# Substitutions in a nanobody against BolA-like protein 3

The target was BolA-like protein 3 from an unclassified *Panagrolaimus* nematode, and the binder was a nanobody (VHH).

Target sequence: MLSLIHKSLFQIRQCSTKALSEDEKAIAKKLLEKFPNAKHINAEDISGGCGTMYRIQIETPEFSGKLKVQQHKMVTDCLQDDIKKWHGLVIETVNPKP

Starting nanobody sequence: QVQLQESGGGLVQAGGSLRLSCTASGRTFSTLTMGWFRQAPGKDREFVAAILWDGRILDNAGSVKGRFTISRDNAKNTVYLQMNSLKPEDTAVYYCAASKNITRYRAEYYDYWGQGTQVTVSS

Co-folded model of the target and the binder:
């Protein structure tokens, strides 16, 4: 009985590792399409390869003169269909450096 | 880990042309942003051009715009810098660089660097 439980626990499927860099690149490209003048875009899967939690870092001139909440809304509007699939999102918006 | 190797540098007359190449090791080249930087004696490293993994040109420095063209061949794991209408002020060590991210002119966002190749433009 205990060995069956151990076998069942060890048979828990791992999260997919396929195309993790491809998924991250696709999100980054979507942001680049919305913000074509962006100076830096990082999109990172922080869910250990499951594709369900992302950290977004973006520096773009379009953020100039806007509040952080407005900048974050610009990002979430761009990714609204992707965010529906995720369990978490961390956004870091960076004002452009001179 | 990515290793970058520049080639094609040398001595050229003002007004001439030169093509630099940078070859990357490994299978990840087609996922990298590629850039060229240069450093003249006694000066800070200067951005030249950047190209996204799909071939979209992201930026060119104003000082070289219209004269230098970045391109890439993902089948050969190679990025190029075509330098036309060369001037003595283009004399520098030229560095190939790569980033996992979308980035343009900030050297701090580039994760991998080549050893550099010397370009000398005589008057």
């Amino acid at each position: 009985m205990l060995s069956l439980i151990h076998k069942s626990l060890f048979q828990i499927r791992q999260c997919s590792t396929k195309a993790l860099s491809e998924d991250e690149k696709a999100i980054a490209k979507k942001l680049l399409e919305k913000f074509p003048n962006a100076k830096h875009i990082n999109a990172e899967d922080i869910s250990g390869g499951c594709g369900t939690m992302y950290r977004i870092q973006i520096e773009t001139p379009e953020f100039s003169g806007k509040l952080k909440v407005q900048q974050h809304k610009m990002v979430t509007d761009c990714l609204q269909d992707d965010i529906k699939k995720w369990h978490g999102l961390v956004i870091e918006t960076v004002n452009p450096k001179p | 880990q990515v290793q970058l190797q520049e080639s094609g540098g040398g001595l050229v007359q003002a007004g001439g042309s030169l093509r630099l190449s940078c070859t990357a090791s490994g299978r990840t080249f087609s996922t990298l942003t590629m850039g060229w930087f240069r450093q003249a004696p006694g000066k800070d490293r200067e951005f030249v051009a950047a190209i996204l993994w799909d071939g979209r040109i992201l930026d060119n420095a104003g000082s070289v715009k219209g004269r230098f063209t970045i391109s890439r061949d993902n089948a050969k794991n190679t990025v190029y810098l075509q330098m036309n209408s060369l001037k003595p002020e283009d004399t520098a060590v030229y560095y190939c660089a790569a980033s996992k991210n979308i980035t343009r002119y900030r050297a701090e966002y580039y994760d991998y660097w080549g050893q550099g190749t010397q370009v000398t433009v005589s008057s």

Every structure, contact and change in binding described here was computed by a structure prediction model that scored the interface; none was measured. Residues are numbered sequentially along each chain.

1. The first mutant carried R104L in CDR3 and was predicted to bind more weakly than the starting design, which therefore stayed in place. In that design, the R104 side chain hydrogen-bonded to the backbone of target residues P36 and A38 and lay against target N37 and K39, while its own backbone paired with that of K39. With leucine, the model settled on no reliable placement for the residue. A likely reason is that leucine, being nonpolar, cannot replace arginine's side-chain hydrogen bonds.

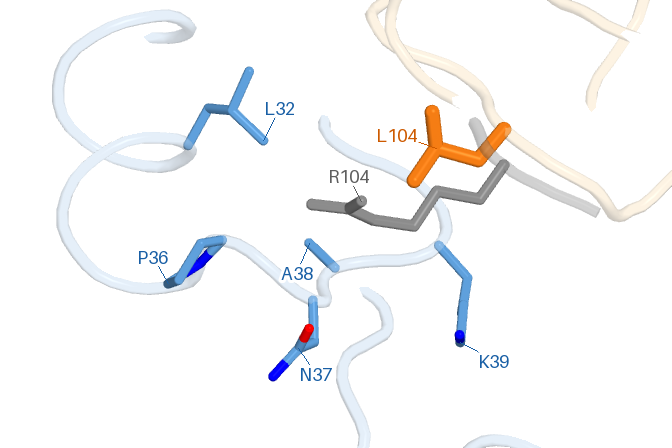
Close-up of R104L, with the old side chain in gray, the new one in orange and target residues L32, P36, N37, A38 and K39 in blue. Each close-up shows one of several predicted models, with close polar atoms joined by dashes; only those that persist from model to model count as bonds in the text.

2. The second mutant, K100R, also changed CDR3, and its computed binding was essentially level with that of the best design so far, so it was not carried forward. K100 had made no lasting contact with the target. R100 formed a salt bridge with target E24, on a helix, and a hydrogen bond to target N42, on a strand. Other contacts disappeared: binder R56 left target L32, the I102 backbone lost its hydrogen bond to target H40, and R104 no longer touched target N37. The gains and losses may roughly have cancelled.

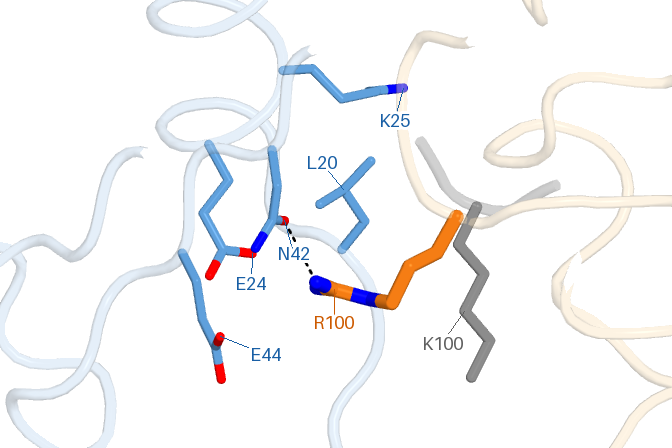
Close-up of K100R, with the old side chain in gray, the new one in orange and target residues L20, E24, K25, N42 and E44 in blue.

3. F29D in CDR1 and I102V in CDR3 were made together, and computed binding went down; the starting design remained the reference. F29 had no steady target contact, whereas the backbone of D29 hydrogen-bonded to target S21 and K25. At position 102, isoleucine had packed against target A28, L32 and I41; valine kept the last two but lost A28, along with the backbone hydrogen bond to H40. Binder L32 gained contact with target K25, but the salt bridge from binder D54 to target K29 was lost, as was R104's contact with N37. Valine's smaller side chain may have filled the pocket less well, though this pair cannot show which substitution was responsible.

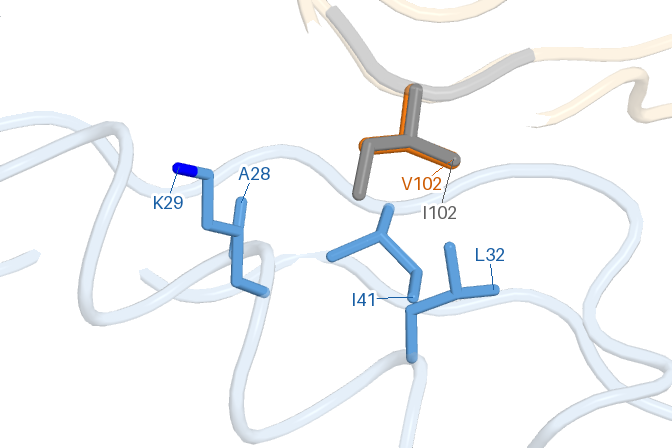
Close-up of I102V, with the old side chain in gray, the new one in orange and target residues A28, K29, L32 and I41 in blue.

4. R104D was predicted to weaken binding, and the best design so far did not change. The aspartate formed a salt bridge with target K39 and stayed in contact with it, but arginine's hydrogen bonds to the backbone of P36 and A38 were gone, as were its contact with N37 and the backbone pairing with K39. The new charge attraction apparently did not make up for what the longer arginine had provided.

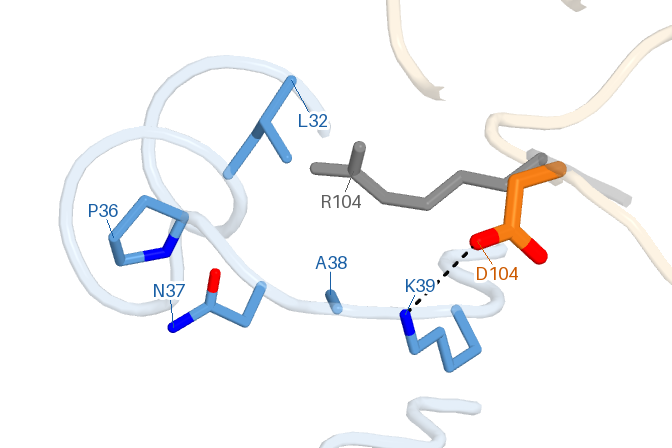
Close-up of R104D, with the old side chain in gray, the new one in orange and target residues L32, P36, N37, A38 and K39 in blue.

5. With R104G, the mutant was again predicted to bind more weakly, and it was set aside. Glycine kept only a faint contact with target K39. The neighboring binder residue T103 picked up a hydrogen bond to target H40, which evidently was not enough. Glycine has no side chain with which to replace arginine's contacts, the probable source of the loss.

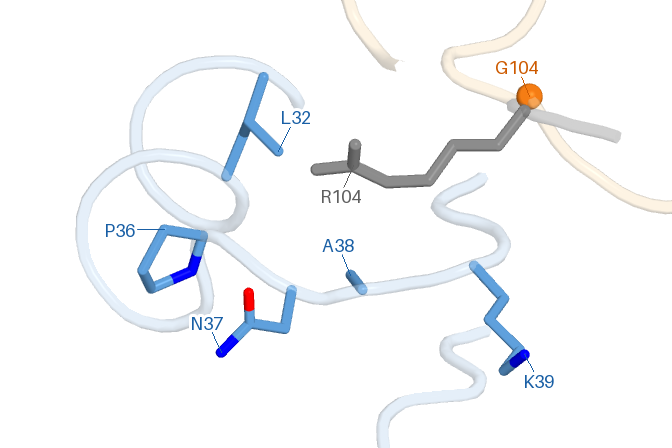
Close-up of R104G, with the old side chain in gray, the new one in orange and target residues L32, P36, N37, A38 and K39 in blue.

6. I102M caused a large predicted loss of binding, leaving the starting design as the best. The isoleucine had packed against target A28, L32 and I41, with backbone hydrogen bonds to H40 and I41. The model could not place the methionine with any confidence. Both side chains are hydrophobic, so greasiness alone seems insufficient here; methionine's flexible, unbranched shape may suit the site less well.

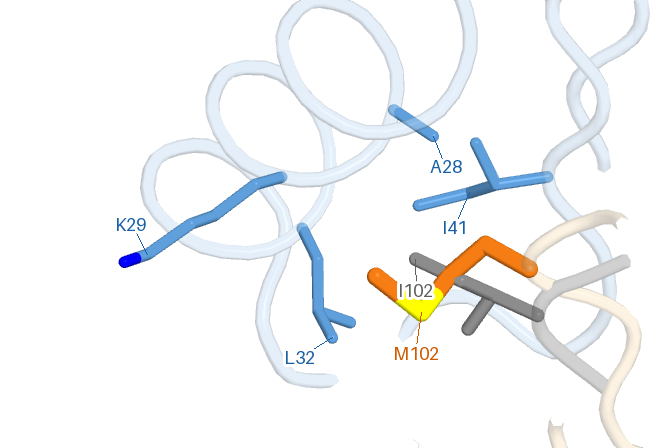
Close-up of I102M, with the old side chain in gray, the new one in orange and target residues A28, K29, L32 and I41 in blue.

7. F29D and K100R were combined, and this mutant was predicted to bind more tightly, becoming the best design so far. D29 only grazed target A19 and L20. R100 did much more: it formed a salt bridge with target E24, hydrogen bonds to the N42 side chain and the A43 backbone, and contacts with L20 and E44. Binder L32 also reached target L20 and K25. Lost were the D54 salt bridge with K29, the I102 backbone hydrogen bond to H40 and R104's contact with N37. Arginine's positive charge plausibly suits the acidic E24, but K100R alone had changed little and F29D was never tested alone, so the gain belongs to the pair.

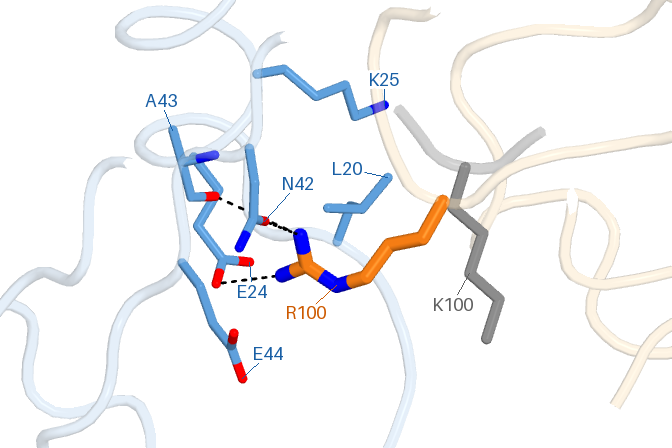
Close-up of K100R, with the old side chain in gray, the new one in orange and target residues L20, E24, K25, N42, A43 and E44 in blue.

8. I102V, now tested alone on the improved design, lowered computed binding and was not kept. Valine held on to target L32 and I41 and to the backbone pairing with I41, but lost contact with A28 on the helix. Valine is one carbon smaller than isoleucine, so a less well-filled hydrophobic contact is the likely cause.

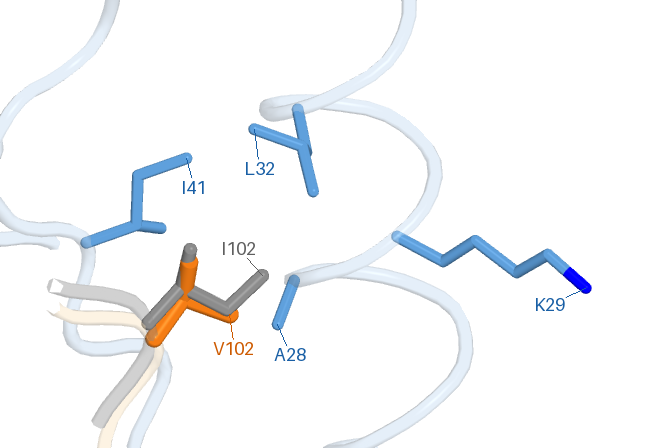
Close-up of I102V, with the old side chain in gray, the new one in orange and target residues A28, K29, L32 and I41 in blue.

9. R100N was predicted to weaken binding severely, so the arginine stayed. All of R100's contacts, with target L20, E24, N42, A43 and E44, vanished, and N100 made no steady ones in their place. Binder L32 also lost target L20, while the D29 backbone gained a hydrogen bond to K25. Asparagine is shorter and uncharged, so it could not restore the salt bridge with E24, which may account for much of the drop.

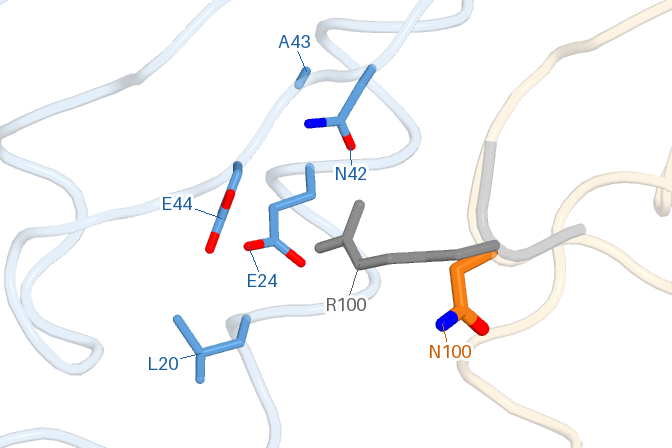
Close-up of R100N, with the old side chain in gray, the new one in orange and target residues L20, E24, N42, A43 and E44 in blue.

10. W53Y, in CDR2, was predicted to strengthen binding and became part of the best design so far. In the preceding design W53 had only brushed target K29; Y53 lay firmly against it. Nearby, binder D54 regained its salt bridge with the same lysine, although R100 lost its hydrogen bond to N42. The smaller tyrosine, still aromatic, may simply fit better beside the lysine.

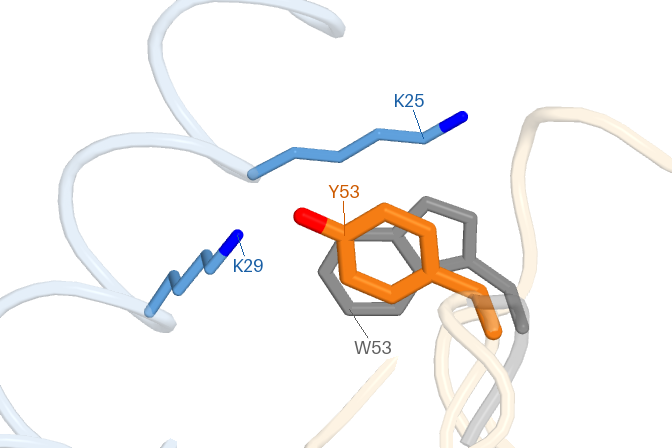
Close-up of W53Y, with the old side chain in gray, the new one in orange and target residues K25 and K29 in blue.

11. For Y105D in CDR3, computed binding went up once more, and the substitution was carried forward. Y105 had packed against target K39, while D105 made no steady contact at all, so the listed contacts do not explain the gain. One tentative possibility is a favorable longer-range effect of a negative charge near the target's lysines.

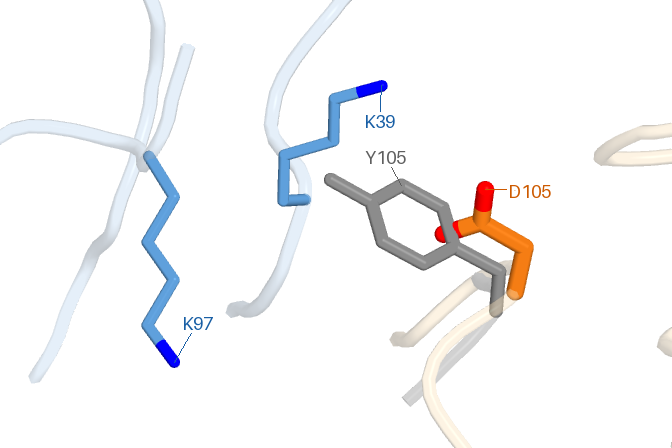
Close-up of Y105D, with the old side chain in gray, the new one in orange and target residues K39 and K97 in blue.

12. I102D led to a far lower computed binding, and the mutant was dropped. Isoleucine had been packed against target A28 and L32, with its backbone paired to I41. For aspartate, no trustworthy placement emerged. A charged side chain is poorly suited to hydrophobic surroundings, which probably explains the result.

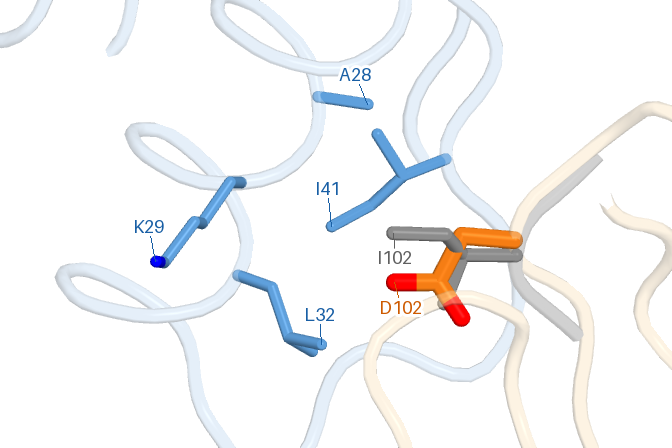
Close-up of I102D, with the old side chain in gray, the new one in orange and target residues A28, K29, L32 and I41 in blue.

13. L32M in CDR1 and T103V in CDR3 were introduced together, and the mutant was predicted to bind much more weakly; neither was retained. Binder L32 had packed against target L20 and K25, contacts that M32 did not hold. The T103 side chain had hydrogen-bonded to the backbone of target K39, whereas V103 merely skimmed K39 and H40. The whole binding pose shifted: D29 gave up A19 and its backbone pairing with L20 for a salt bridge with K25, Y53 moved from K25 to target L32, and I102 gained I41. Valine cannot make threonine's side-chain hydrogen bond, but the pair does not reveal how much that mattered.

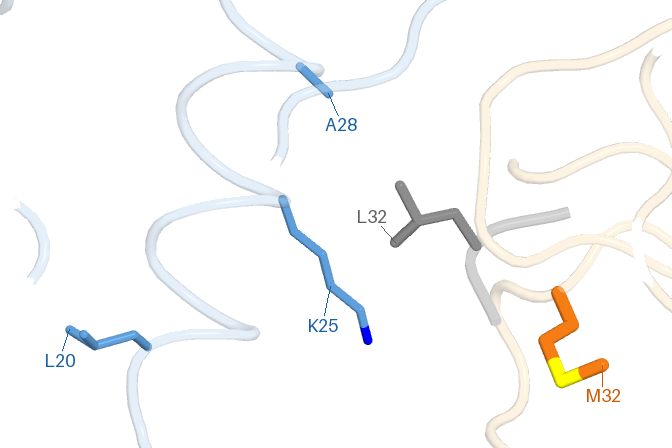
Close-up of L32M, with the old side chain in gray, the new one in orange and target residues L20, K25 and A28 in blue.

14. T31L in CDR1, paired with I102V, was predicted to weaken binding, and the best design so far stood. T31 had barely met target L20, and L31 made no lasting contact. V102 lost A28 but touched L32 and I41, and its backbone bonded to both H40 and I41. D29 lost its contacts with A19 and L20, and Y53 lost K25. The smaller valine may again have cost some packing, as it seemed to when tested alone; the share due to T31L is unknown.

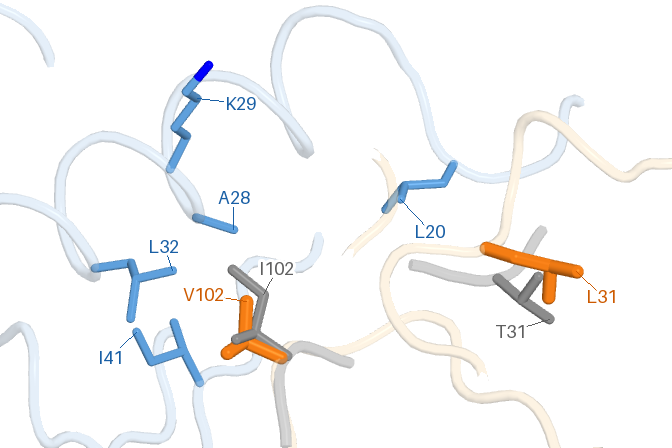
Close-up of T31L and I102V, with the old side chains in gray, the new ones in orange and target residues L20, A28, K29, L32 and I41 in blue.

15. I102V and T103V together produced a large predicted drop in binding, and neither was kept. V102 exchanged A28 for I41 while keeping L32 and the backbone pairing. V103 lost threonine's hydrogen bond to the K39 backbone, keeping only slight contact with K39 and H40, and R100 came away from L20. The loss was larger than the one seen with I102V alone on an earlier design, which hints that threonine's hydroxyl matters, though T103V was not isolated.

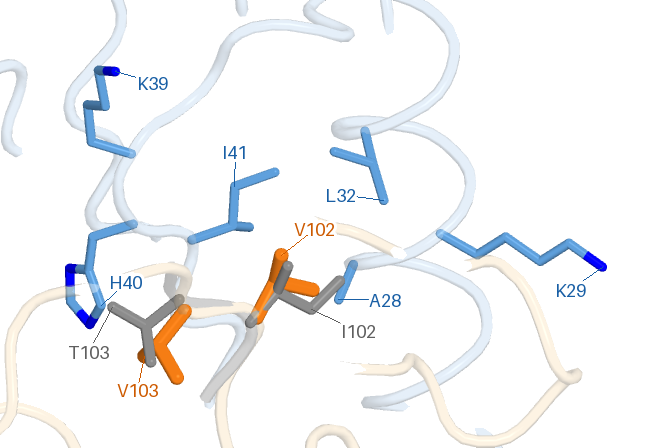
Close-up of I102V and T103V, with the old side chains in gray, the new ones in orange and target residues A28, K29, L32, K39, H40 and I41 in blue.

16. L32M by itself was predicted to reduce binding greatly, so the leucine remained. M32 again lost target L20 and K25. D29 released A19 and L20, and Y53 moved from K25 to target L32, while I102 gained I41 and a backbone hydrogen bond to H40. This substitution alone was thus enough for a large loss. Leucine and methionine are both hydrophobic, so the difference may lie in leucine's compact, branched shape.

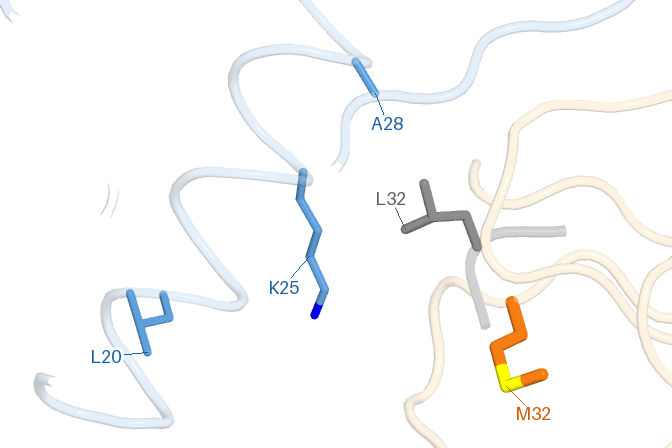
Close-up of L32M, with the old side chain in gray, the new one in orange and target residues L20, K25 and A28 in blue.

17. Y109F, in CDR3, was predicted to bind far more weakly and was not adopted. Both aromatic rings packed against target H40, but only tyrosine hydrogen-bonded to target E59. Phenylalanine lacks the hydroxyl needed for that bond, a probable cause of the loss. Contacts farther away changed too: R100 lost its salt bridge with E24, D29 lost A19 and N101 lost I41, while I102 gained I41.

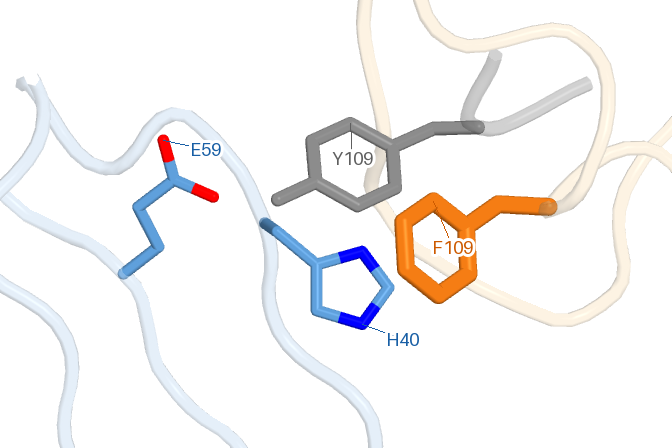
Close-up of Y109F, with the old side chain in gray, the new one in orange and target residues H40 and E59 in blue.

18. R106S, also in CDR3, left computed binding about where it was, and the best design so far was retained. R106 had formed a salt bridge with target E59 and packed against K97; S106 made no steady contact. The contacts do not explain why losing them cost so little. Perhaps the nearby like charge of K97 had offset part of the arginine's benefit.

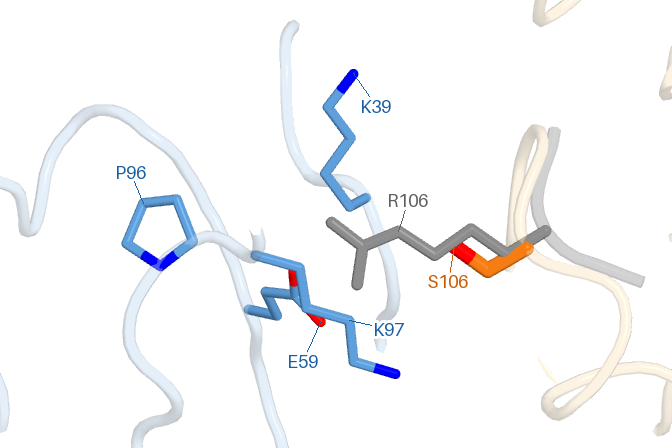
Close-up of R106S, with the old side chain in gray, the new one in orange and target residues K39, E59, P96 and K97 in blue.

The best design overall combined F29D, K100R, W53Y and Y105D, and was predicted to bind far more tightly than the starting nanobody.

Final nanobody sequence: QVQLQESGGGLVQAGGSLRLSCTASGRTDSTLTMGWFRQAPGKDREFVAAILYDGRILDNAGSVKGRFTISRDNAKNTVYLQMNSLKPEDTAVYYCAASRNITRDRAEYYDYWGQGTQVTVSS

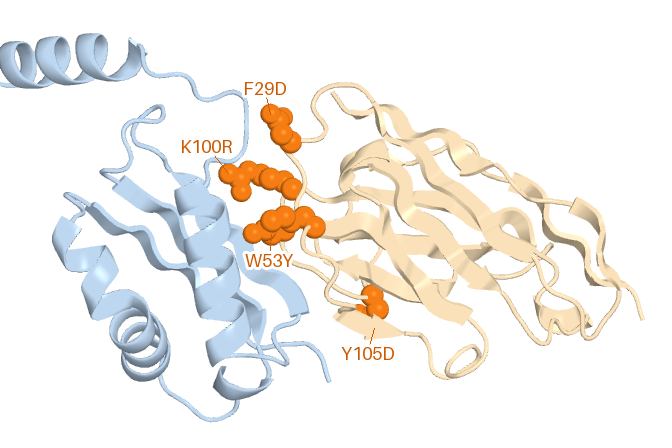
The whole final complex, with the target in pale blue, the binder in pale orange and the side chains that differ from the start as orange spheres.

**What this target wants from a binder**

The predictions favor a CDR3 that runs along the target's K39–I41 strand, with support from CDR1 and CDR2 on the helix bearing K25 and K29. At binder position 102, they favor isoleucine against target A28 and L32: valine was worse each time it appeared, and methionine and aspartate were much worse. Position 104 favors arginine, whose side chain reaches the backbone of P36 and A38; leucine, aspartate and glycine all lowered computed binding.

Position 100 favors arginine near the acidic E24 once aspartate is at position 29. Lysine to arginine alone made little difference, and asparagine was much worse than arginine in the improved design. Aspartate at 29 helped only as part of that pair, so its own value is unsettled. Position 32 favors leucine over methionine, and position 109 favors tyrosine, with both its ring and its hydroxyl, over phenylalanine. At position 53, tyrosine was preferred to tryptophan beside K29.

Position 105 favored aspartate over tyrosine for reasons the contacts leave open, and position 106 tolerated serine in place of arginine. Threonine at 103 looks worth keeping for its hydrogen bond to K39, but valine there was tried only alongside other substitutions. On these predictions, the changes to avoid are a charged, smaller or more flexible side chain at 102, the loss of arginine at 104, and the removal of the tyrosine hydroxyl at 109.